# Designing a minibinder against an anti-sigma factor antagonist

Our target was an anti-sigma factor antagonist from Catenulispora.

Target sequence: MEFTCTARQAEQQIVVTVTGEIDLAVYPRLRAEAEIWAGKDADVILDCRQVTFMDSMGVRFLVQVRQMLNDTGHTISLANPSKPVMRVLELAGLRDLFAYTHDEREPATDGAAS

Starting binder: NEFEEEFSEEKKEKLIELAVKLFREFLLKELNEEEDEDDEEIFKIFDALLKLLDAIVKGKSPGSAIKKLMRRLSKSNHPIAKEIYEKFDKFLNQ

In silico complex, binder last:
């Protein structure tokens, strides 16, 4: 899956959608985007349901964005994080550093018939 | 070869604990420093730690991942790499 990063601002939130692989090749772009987000005086919701791979550069990015936002009194939350994202955060012992949201009708662990 | 032996479940658990502790400790320390010229090297070391953790969690022998990690650490002049090398070397030789 090709890497994409799109951001949409709505009031006091920035909704960012990232798809594909998060690694060294895309890190400079993501870092530059995060500095823009941190300057917007808003919380960030990062939708990563379509992230297919993440390595330590992805972890670096997430922790950096969290610090940048916390420095201005804002938060990052991970919306519907994909299994690759959750696996890396769990392996790194960093799962508890982040807040998570999931769609009510289709939880992240697998869709149960409602 | 000392890295090719089967690890007991207890030793694997302790290896996980060490790797996670080192990853978290030094990642957070690196983020509190100015970004500099050695960032790429340090994050390749962090990726080697993640690969070791992934191998253990998937039930694979950690020996190949440990050998690769230790070789990468031994070639680095970075102070963080030297600290990580010493802690793994101590663990592996106890």
């Amino acid at each position: 899956m090709e890497f994409t990063c799109t951001a949409r601002q709505a009031e006091q939130q920035i909704v960012v959608t990232v798809t594909g692989e998060i690694d060294l090749a895309v890190y400079p772009r993501l870092r530059a985007e995060a500095e823009i987000w941190a300057g917007k005086d808003a919380d960030v919701i990062l939708d990563c349901r379509q992230v297919t791979f993440m390595d330590s550069m992805g972890v670096r990015f997430l922790v950096q964005v969290r610090q940048m936002l916390n420095d201005t009194g804002h938060t990052i939350s991970l919306a519907n994080p994909s299994k690759p994202v959750m696996r890396v955060l769990e392996l790194a012992g960093l799962r508890d550093l982040f807040a998570y949201t999931h769609d009510e009708r289709e939880p992240a662990t697998d869709g149960a018939a409602s | 070869n000392e890295f090719e032996e089967e690890f007991s479940e207890e030793k694997k658990e302790k290896l996980i604990e060490l790797a996670v502790k080192l990853f978290r400790e030094f990642l957070l320390k690196e983020l509190n420093e100015e970004e500099d010229e050695d960032d790429e090297e340090i994050f390749k070391i962090f990726d080697a730690l993640l690969k070791l953790l992934d191998a253990i969690v998937k039930g694979k022998s950690p020996g190949s991942a440990i050998k690769k990690l230790m070789r990468r650490l031994s070639k680095s002049n970075h102070p963080i790499a030297k600290e990580i090398y010493e802690k793994f070397d101590k663990f592996l030789n106890q």

Every structure and outcome here came from computation, and no affinity was measured.

## F23Q

We compared F23Q with the working design, at this point the starting binder, and its predicted binding was far worse. F23, on the binder's first helix, had rested against the target's S56, V59 and A92. With glutamine, the complex could not be modelled reliably, which suggested that this largely nonpolar patch needed a hydrophobic partner.

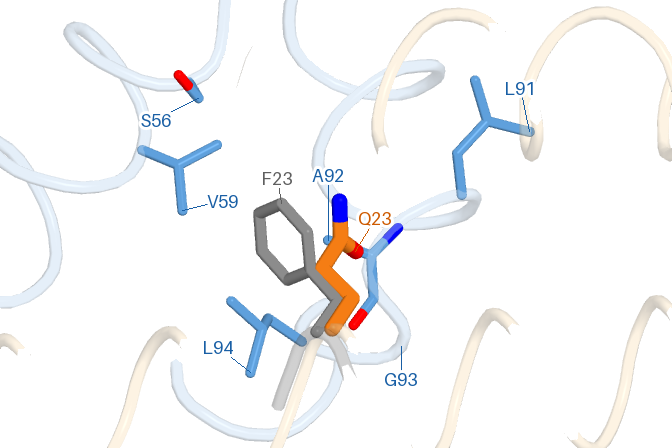
F23Q laid onto the earlier pose near target S56, V59 and A92, with the old side chain gray, the new one orange and target residues blue. In every panel, a dashed line is a polar contact in that particular model; the discussion ignores those that don't recur across predictions.

## F23E and F46H

Relative to the working design, F23E with F46H greatly weakened the predicted association, leaving no dependable pose. Binder F46, on the second helix, had only grazed target S56. Putting a charge where F23 had met V59 and A92 was the likelier problem, though the histidine could have contributed.

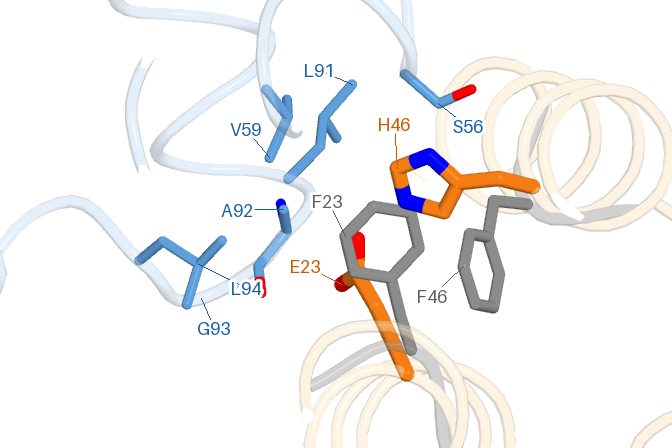
F23E and F46H laid onto the earlier pose near target S56, V59 and A92.

## V20Y and D54S

For V20Y with D54S, expected affinity fell steeply, and the binder's placement became uncertain. Binder V20 had brushed target L91, A92 and G93, while binder D54 had formed a salt bridge with target R87. Tyrosine may have been too bulky, and serine gave up the charge, but we could not separate the two effects.

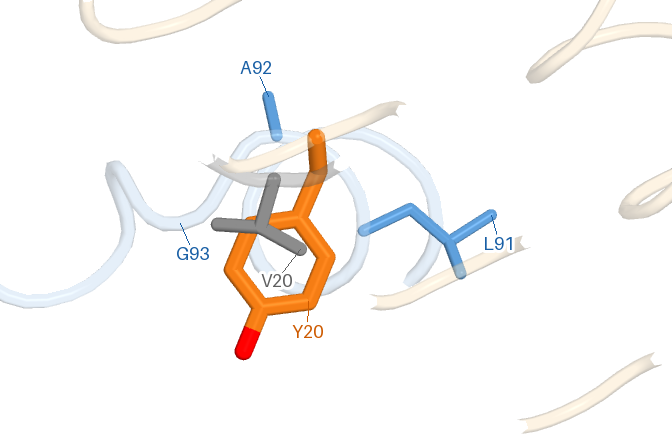
V20Y beside target L91, A92 and G93.

## V20L, L27E and F43Q

The design carrying V20L, L27E and F43Q was predicted to bind far less well. Binder L27 had lightly touched target V59, V63 and L94, and binder F43 had lain against target S56, M57 and R60. Making both polar, while enlarging position 20, plausibly spoiled the fit, although no reliable model emerged to show how.

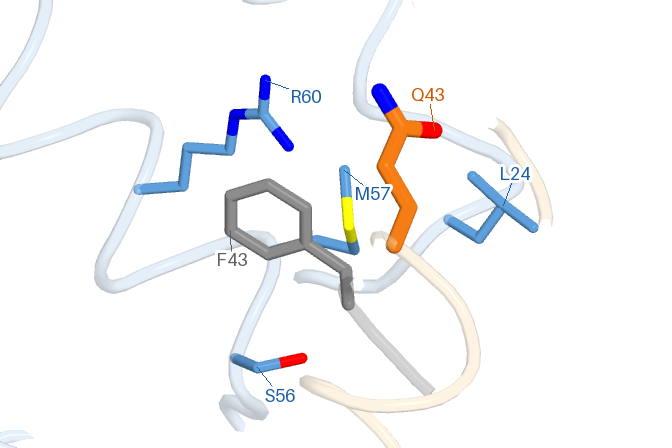
F43Q beside target L24, S56, M57 and R60.

## L50W

L50W alone sharply weakened the modelled association. From the binder's second helix, L50 had nestled against target S56, V88 and A92. Tryptophan was still hydrophobic, yet gave no convincing complex, so its large, rigid ring probably did not fit the space.

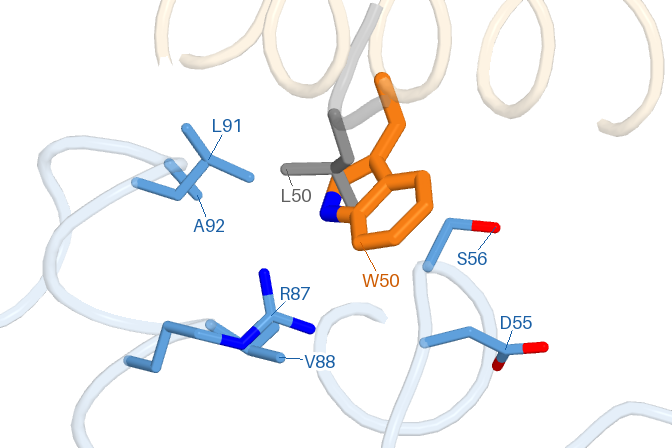
L50W among target S56, V88, L91 and A92.

## F23V, R24V and L50V

With F23V, R24V and L50V, computed affinity showed a large decline, and the pose was unresolved. Binder R24 had hydrogen-bonded to the backbone of target G93 and leaned on L94. Valine could not make that side-chain bond, and at binder positions 23 and 50 it may have been too short to reach the patch around target A92.

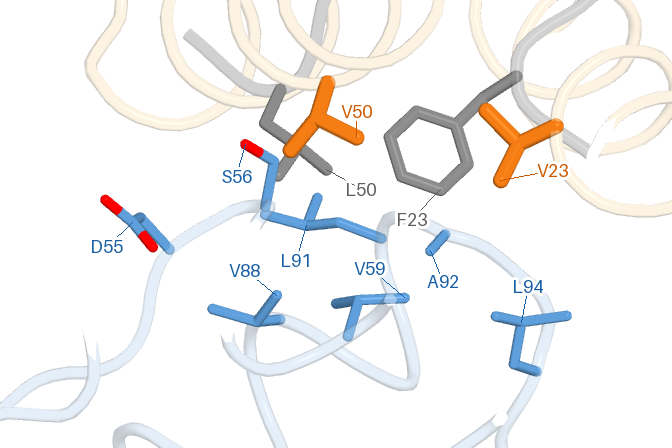
L50V and F23V near target S56, V59, V88 and A92.

## F23H, E35A and L50F

Against the working design, the predicted binding of F23H, E35A and L50F together was much poorer, with no trustworthy pose. E35, in a binder loop, had made hydrogen bonds to target Y27 and Q64 and salt bridges to R31 and R60. Alanine removed that capacity, while position 23 became more polar and position 50 bulkier. Any of these could have mattered.

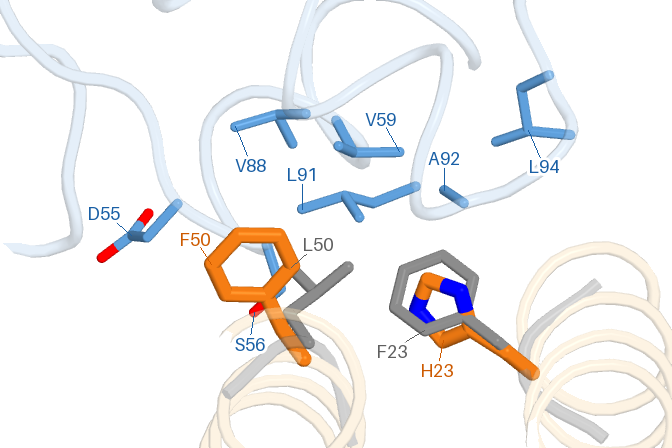
L50F and F23H laid onto the earlier pose near target S56, V59, V88 and A92.

## R24E and L31S

R24E with L31S greatly weakened the predicted association and left the binder without a well-defined placement. Glutamate could not donate the hydrogen bond that binder R24 had offered target G93. Serine, meanwhile, had little nonpolar surface to replace binder L31 against target R60, V63 and Q64. Both losses were plausible causes.

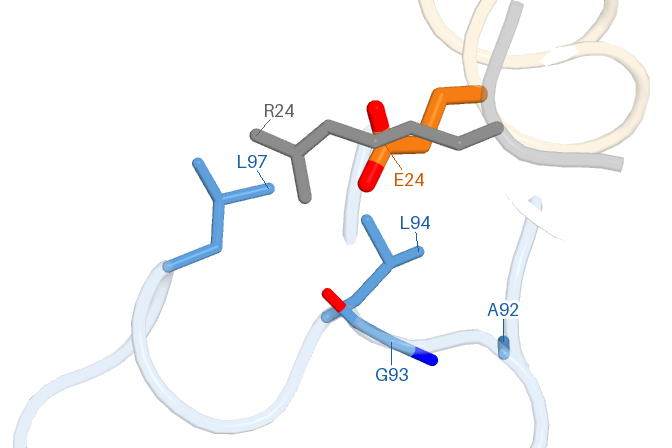
R24E near target A92, G93, L94 and L97.

## R24Y

Expected affinity dropped a long way with R24Y, which gave no credible pose. This mutation came alone, so we could place the loss at binder position 24. Arginine's flexible chain and hydrogen-bonding tip apparently suited target L94 and the G93 backbone in a way that a stiff ring did not.

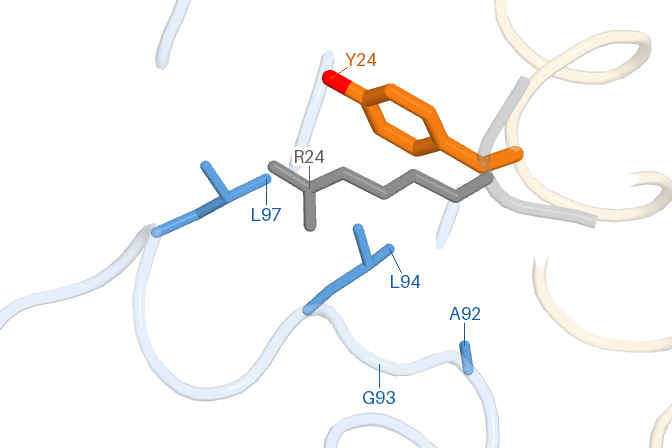
R24Y beside target G93 and L94.

## D47T, L50W and D54L

The design with D47T, L50W and D54L was predicted to bind far worse, and its docking was uncertain. Binder D47 had hydrogen-bonded to both the backbone and side chain of target S56, despite the nearby negative charge of D55. Threonine removed that repulsion but may have disturbed the bonds, and D54L gave up the salt bridge to target R87. Since L50W had been so costly alone, we learned little about its companions.

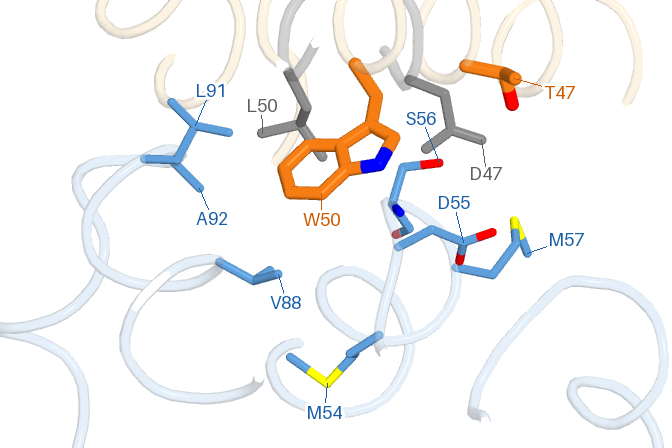
L50W and D47T near target D55, S56, V88 and A92.

## V20A and L27F

Relative to the working design, V20A with L27F strengthened the predicted association. Where binder L27 had made only glancing contacts, F27 settled against target S56, V59, R60 and L94. Binder A20 had no stable contact with the target.

Nearby, binder L50 gained target L91, while binder F23 lost S56 and V59 and binder R24 lost L94. The ring at 27 seemed to fill the site more fully, though the smaller alanine might also have helped. Both mutations entered the working design.

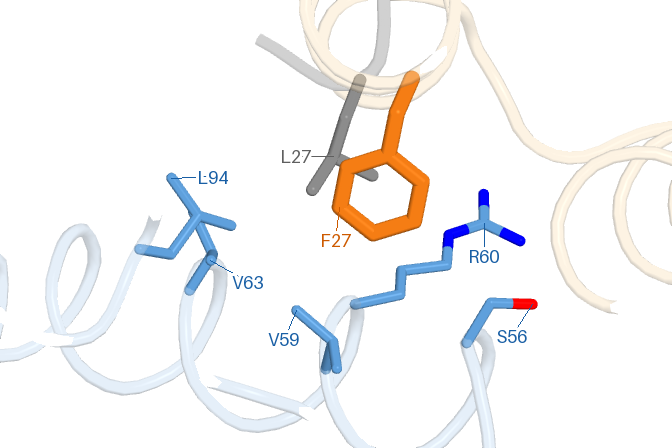
L27F against target S56, V59, R60 and L94.

## F27W and E40G

For F27W with E40G, computed affinity declined sharply. Binder W27 kept target S56, V59 and R60 but lost L94, and G40 gave up the contact E40 had made with target L24. Binder L50 picked up target V88, while binder E35 lost its links to target Y27 and R31.

Tryptophan may have been oversized, or glycine may have loosened the binder's second helix. The contacts alone did not settle it, and we kept F27 and E40.

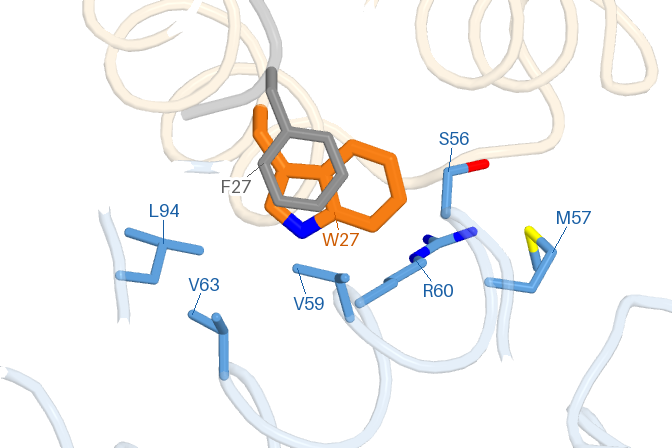
F27W near target S56, V59, R60 and L94.

## L31V, N32L and L49I

The design carrying L31V, N32L and L49I was predicted to bind better than the working design. Binder V31 kept leucine's contacts with target R60 and V63 and added Q64. Binder N32 had made no lasting contact, but L32 reached target V63 and Q67. Position 49 had no persistent target contact before or after.

Binder L28 now met target V63 and L94, and binder R24 regained L94. Broader hydrophobic coverage was the likely benefit, though no single mutation could take credit. It came even as binder E35 lost its links to target Y27 and R31 and its packing on R60. We carried all three mutations forward.

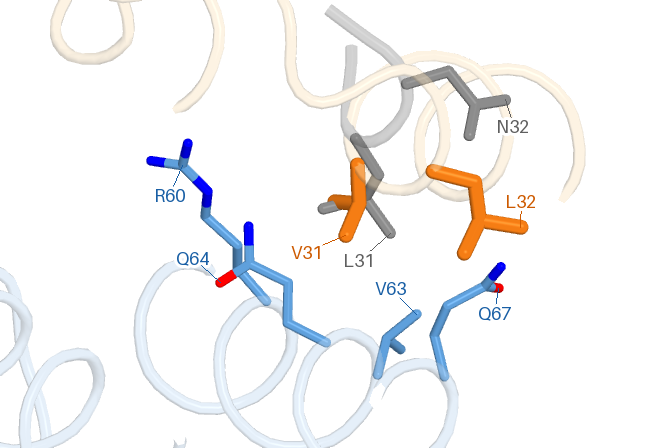
L31V and N32L along target R60, V63, Q64 and Q67.

## F27M

F27M left the predicted association essentially unchanged. Methionine held target S56, V59 and R60 but let go of L94. Binder F23 gained target V59 and L94, and binder R24 gained L97, while binder L28, L32 and L50 lost L94, V63 and L91, respectively. These shifts apparently balanced, suggesting that position 27 needed a well-fitting hydrophobic side chain, aromatic or not. F27 stayed.

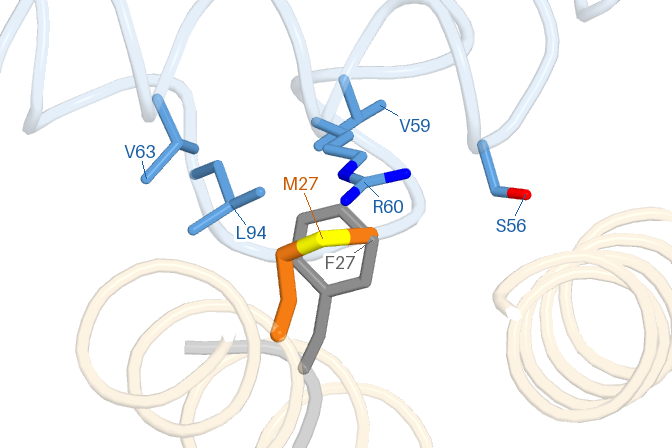
F27M beside target S56, V59, R60 and L94.

## L53A

Expected affinity improved with L53A. Alanine, on the binder's second helix, still touched target L91 as leucine had, and the contact with target L94 passed from binder F27 to F23. Less bulk may have let the helices seat more comfortably, but the contacts offered no clear explanation. A53 joined the working design.

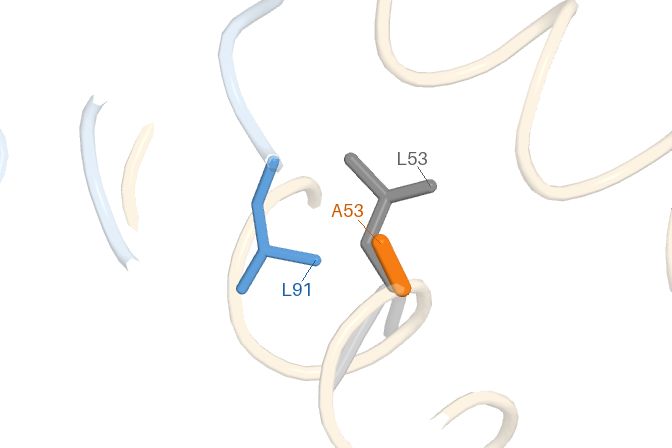
L53A next to target L91.

## F3Y, D38F and Y85K

With F3Y, D38F and Y85K, predicted binding was about the same as the working design's. Binder positions 3 and 85 had no sustained target contact in either form. Neither had D38, in a binder loop, but F38 lay against target L24, M57 and R60. That added contact brought no net gain in this combination, and we kept none of the three.

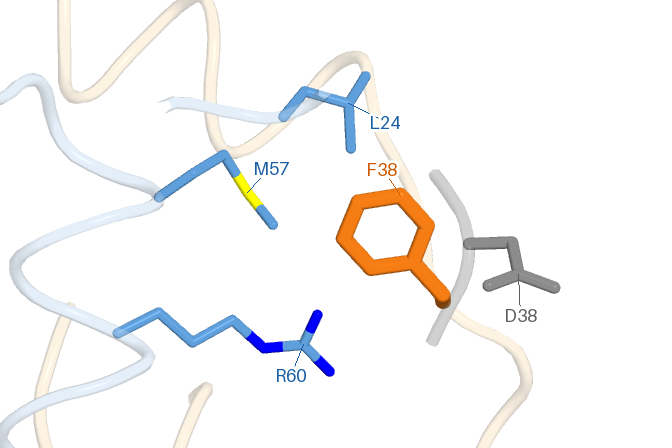
D38F near target L24, M57 and R60.

## D38F and F43A

Relative to the working design, D38F with F43A made no appreciable difference to the modelled association. Binder A43 retained the backbone hydrogen bond to target S56 and the contact with M57, but lost R60. Binder F38 covered target M57 and R60 and added a backbone hydrogen bond involving R60. One ring may have stood in for the other. Neither mutation was retained.

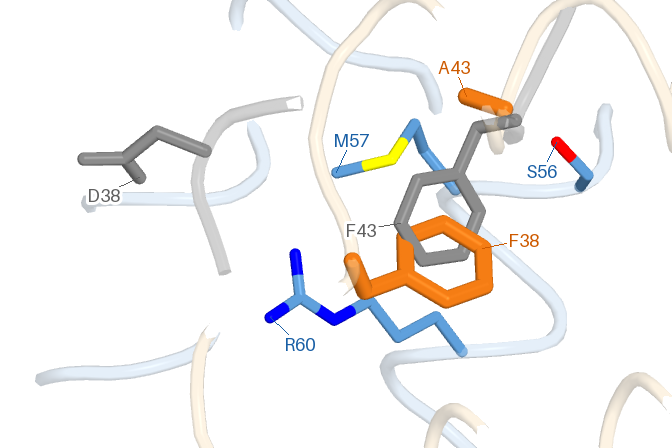
F43A and D38F near target S56, M57 and R60.

## The resulting binder

The best design overall carried V20A, L27F, L31V, N32L, L49I and L53A. It was predicted to bind far better than the starting binder, with a confidently modelled interface.

Final sequence: NEFEEEFSEEKKEKLIELAAKLFREFFLKEVLEEEDEDDEEIFKIFDAILKLADAIVKGKSPGSAIKKLMRRLSKSNHPIAKEIYEKFDKFLNQ

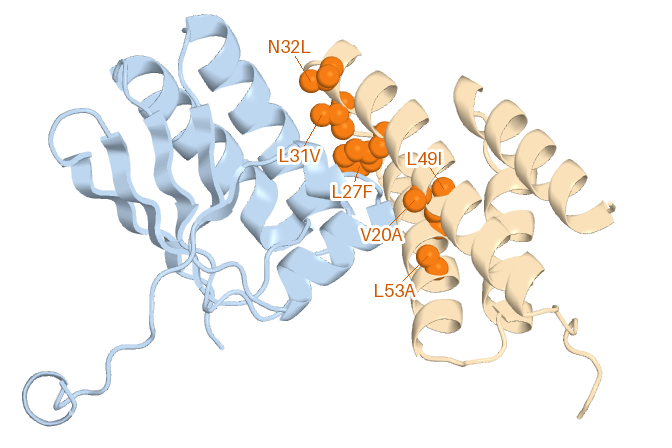
The whole final complex, with the target pale blue, the binder pale orange and side chains that differ from the start shown as orange spheres.

## What this target wanted from a binder

The predictions favored a well-fitted hydrophobic face on the binder's first helix. F23 covered target A92 and L94, and phenylalanine or methionine at 27 covered S56, V59 and R60. Binder L28, V31 and L32 extended that face around target V63. Arginine was preferred at binder position 24, where it finally combined the G93 hydrogen bond and L94 contact with a salt bridge to target D96.

On the second helix, the predictions favored leucine at 50, against target L91 and A92, and a small alanine at 53, against L91. Binder D47 kept its hydrogen bonds to target S56, and E40 its contact with L24, though neither was tested alone. F43 covered target M57 and R60, but could become alanine when F38 was present.

The clearest things to avoid were glutamine at binder position 23, tyrosine at 24 and tryptophan at 50, each predicted to be very costly by itself. Other replacements at those positions, and tryptophan at 27, also fared badly, but only in combinations. Overall, the predictions rewarded side chains sized to the target's nonpolar surface, and extra bulk or extra contacts did not reliably help.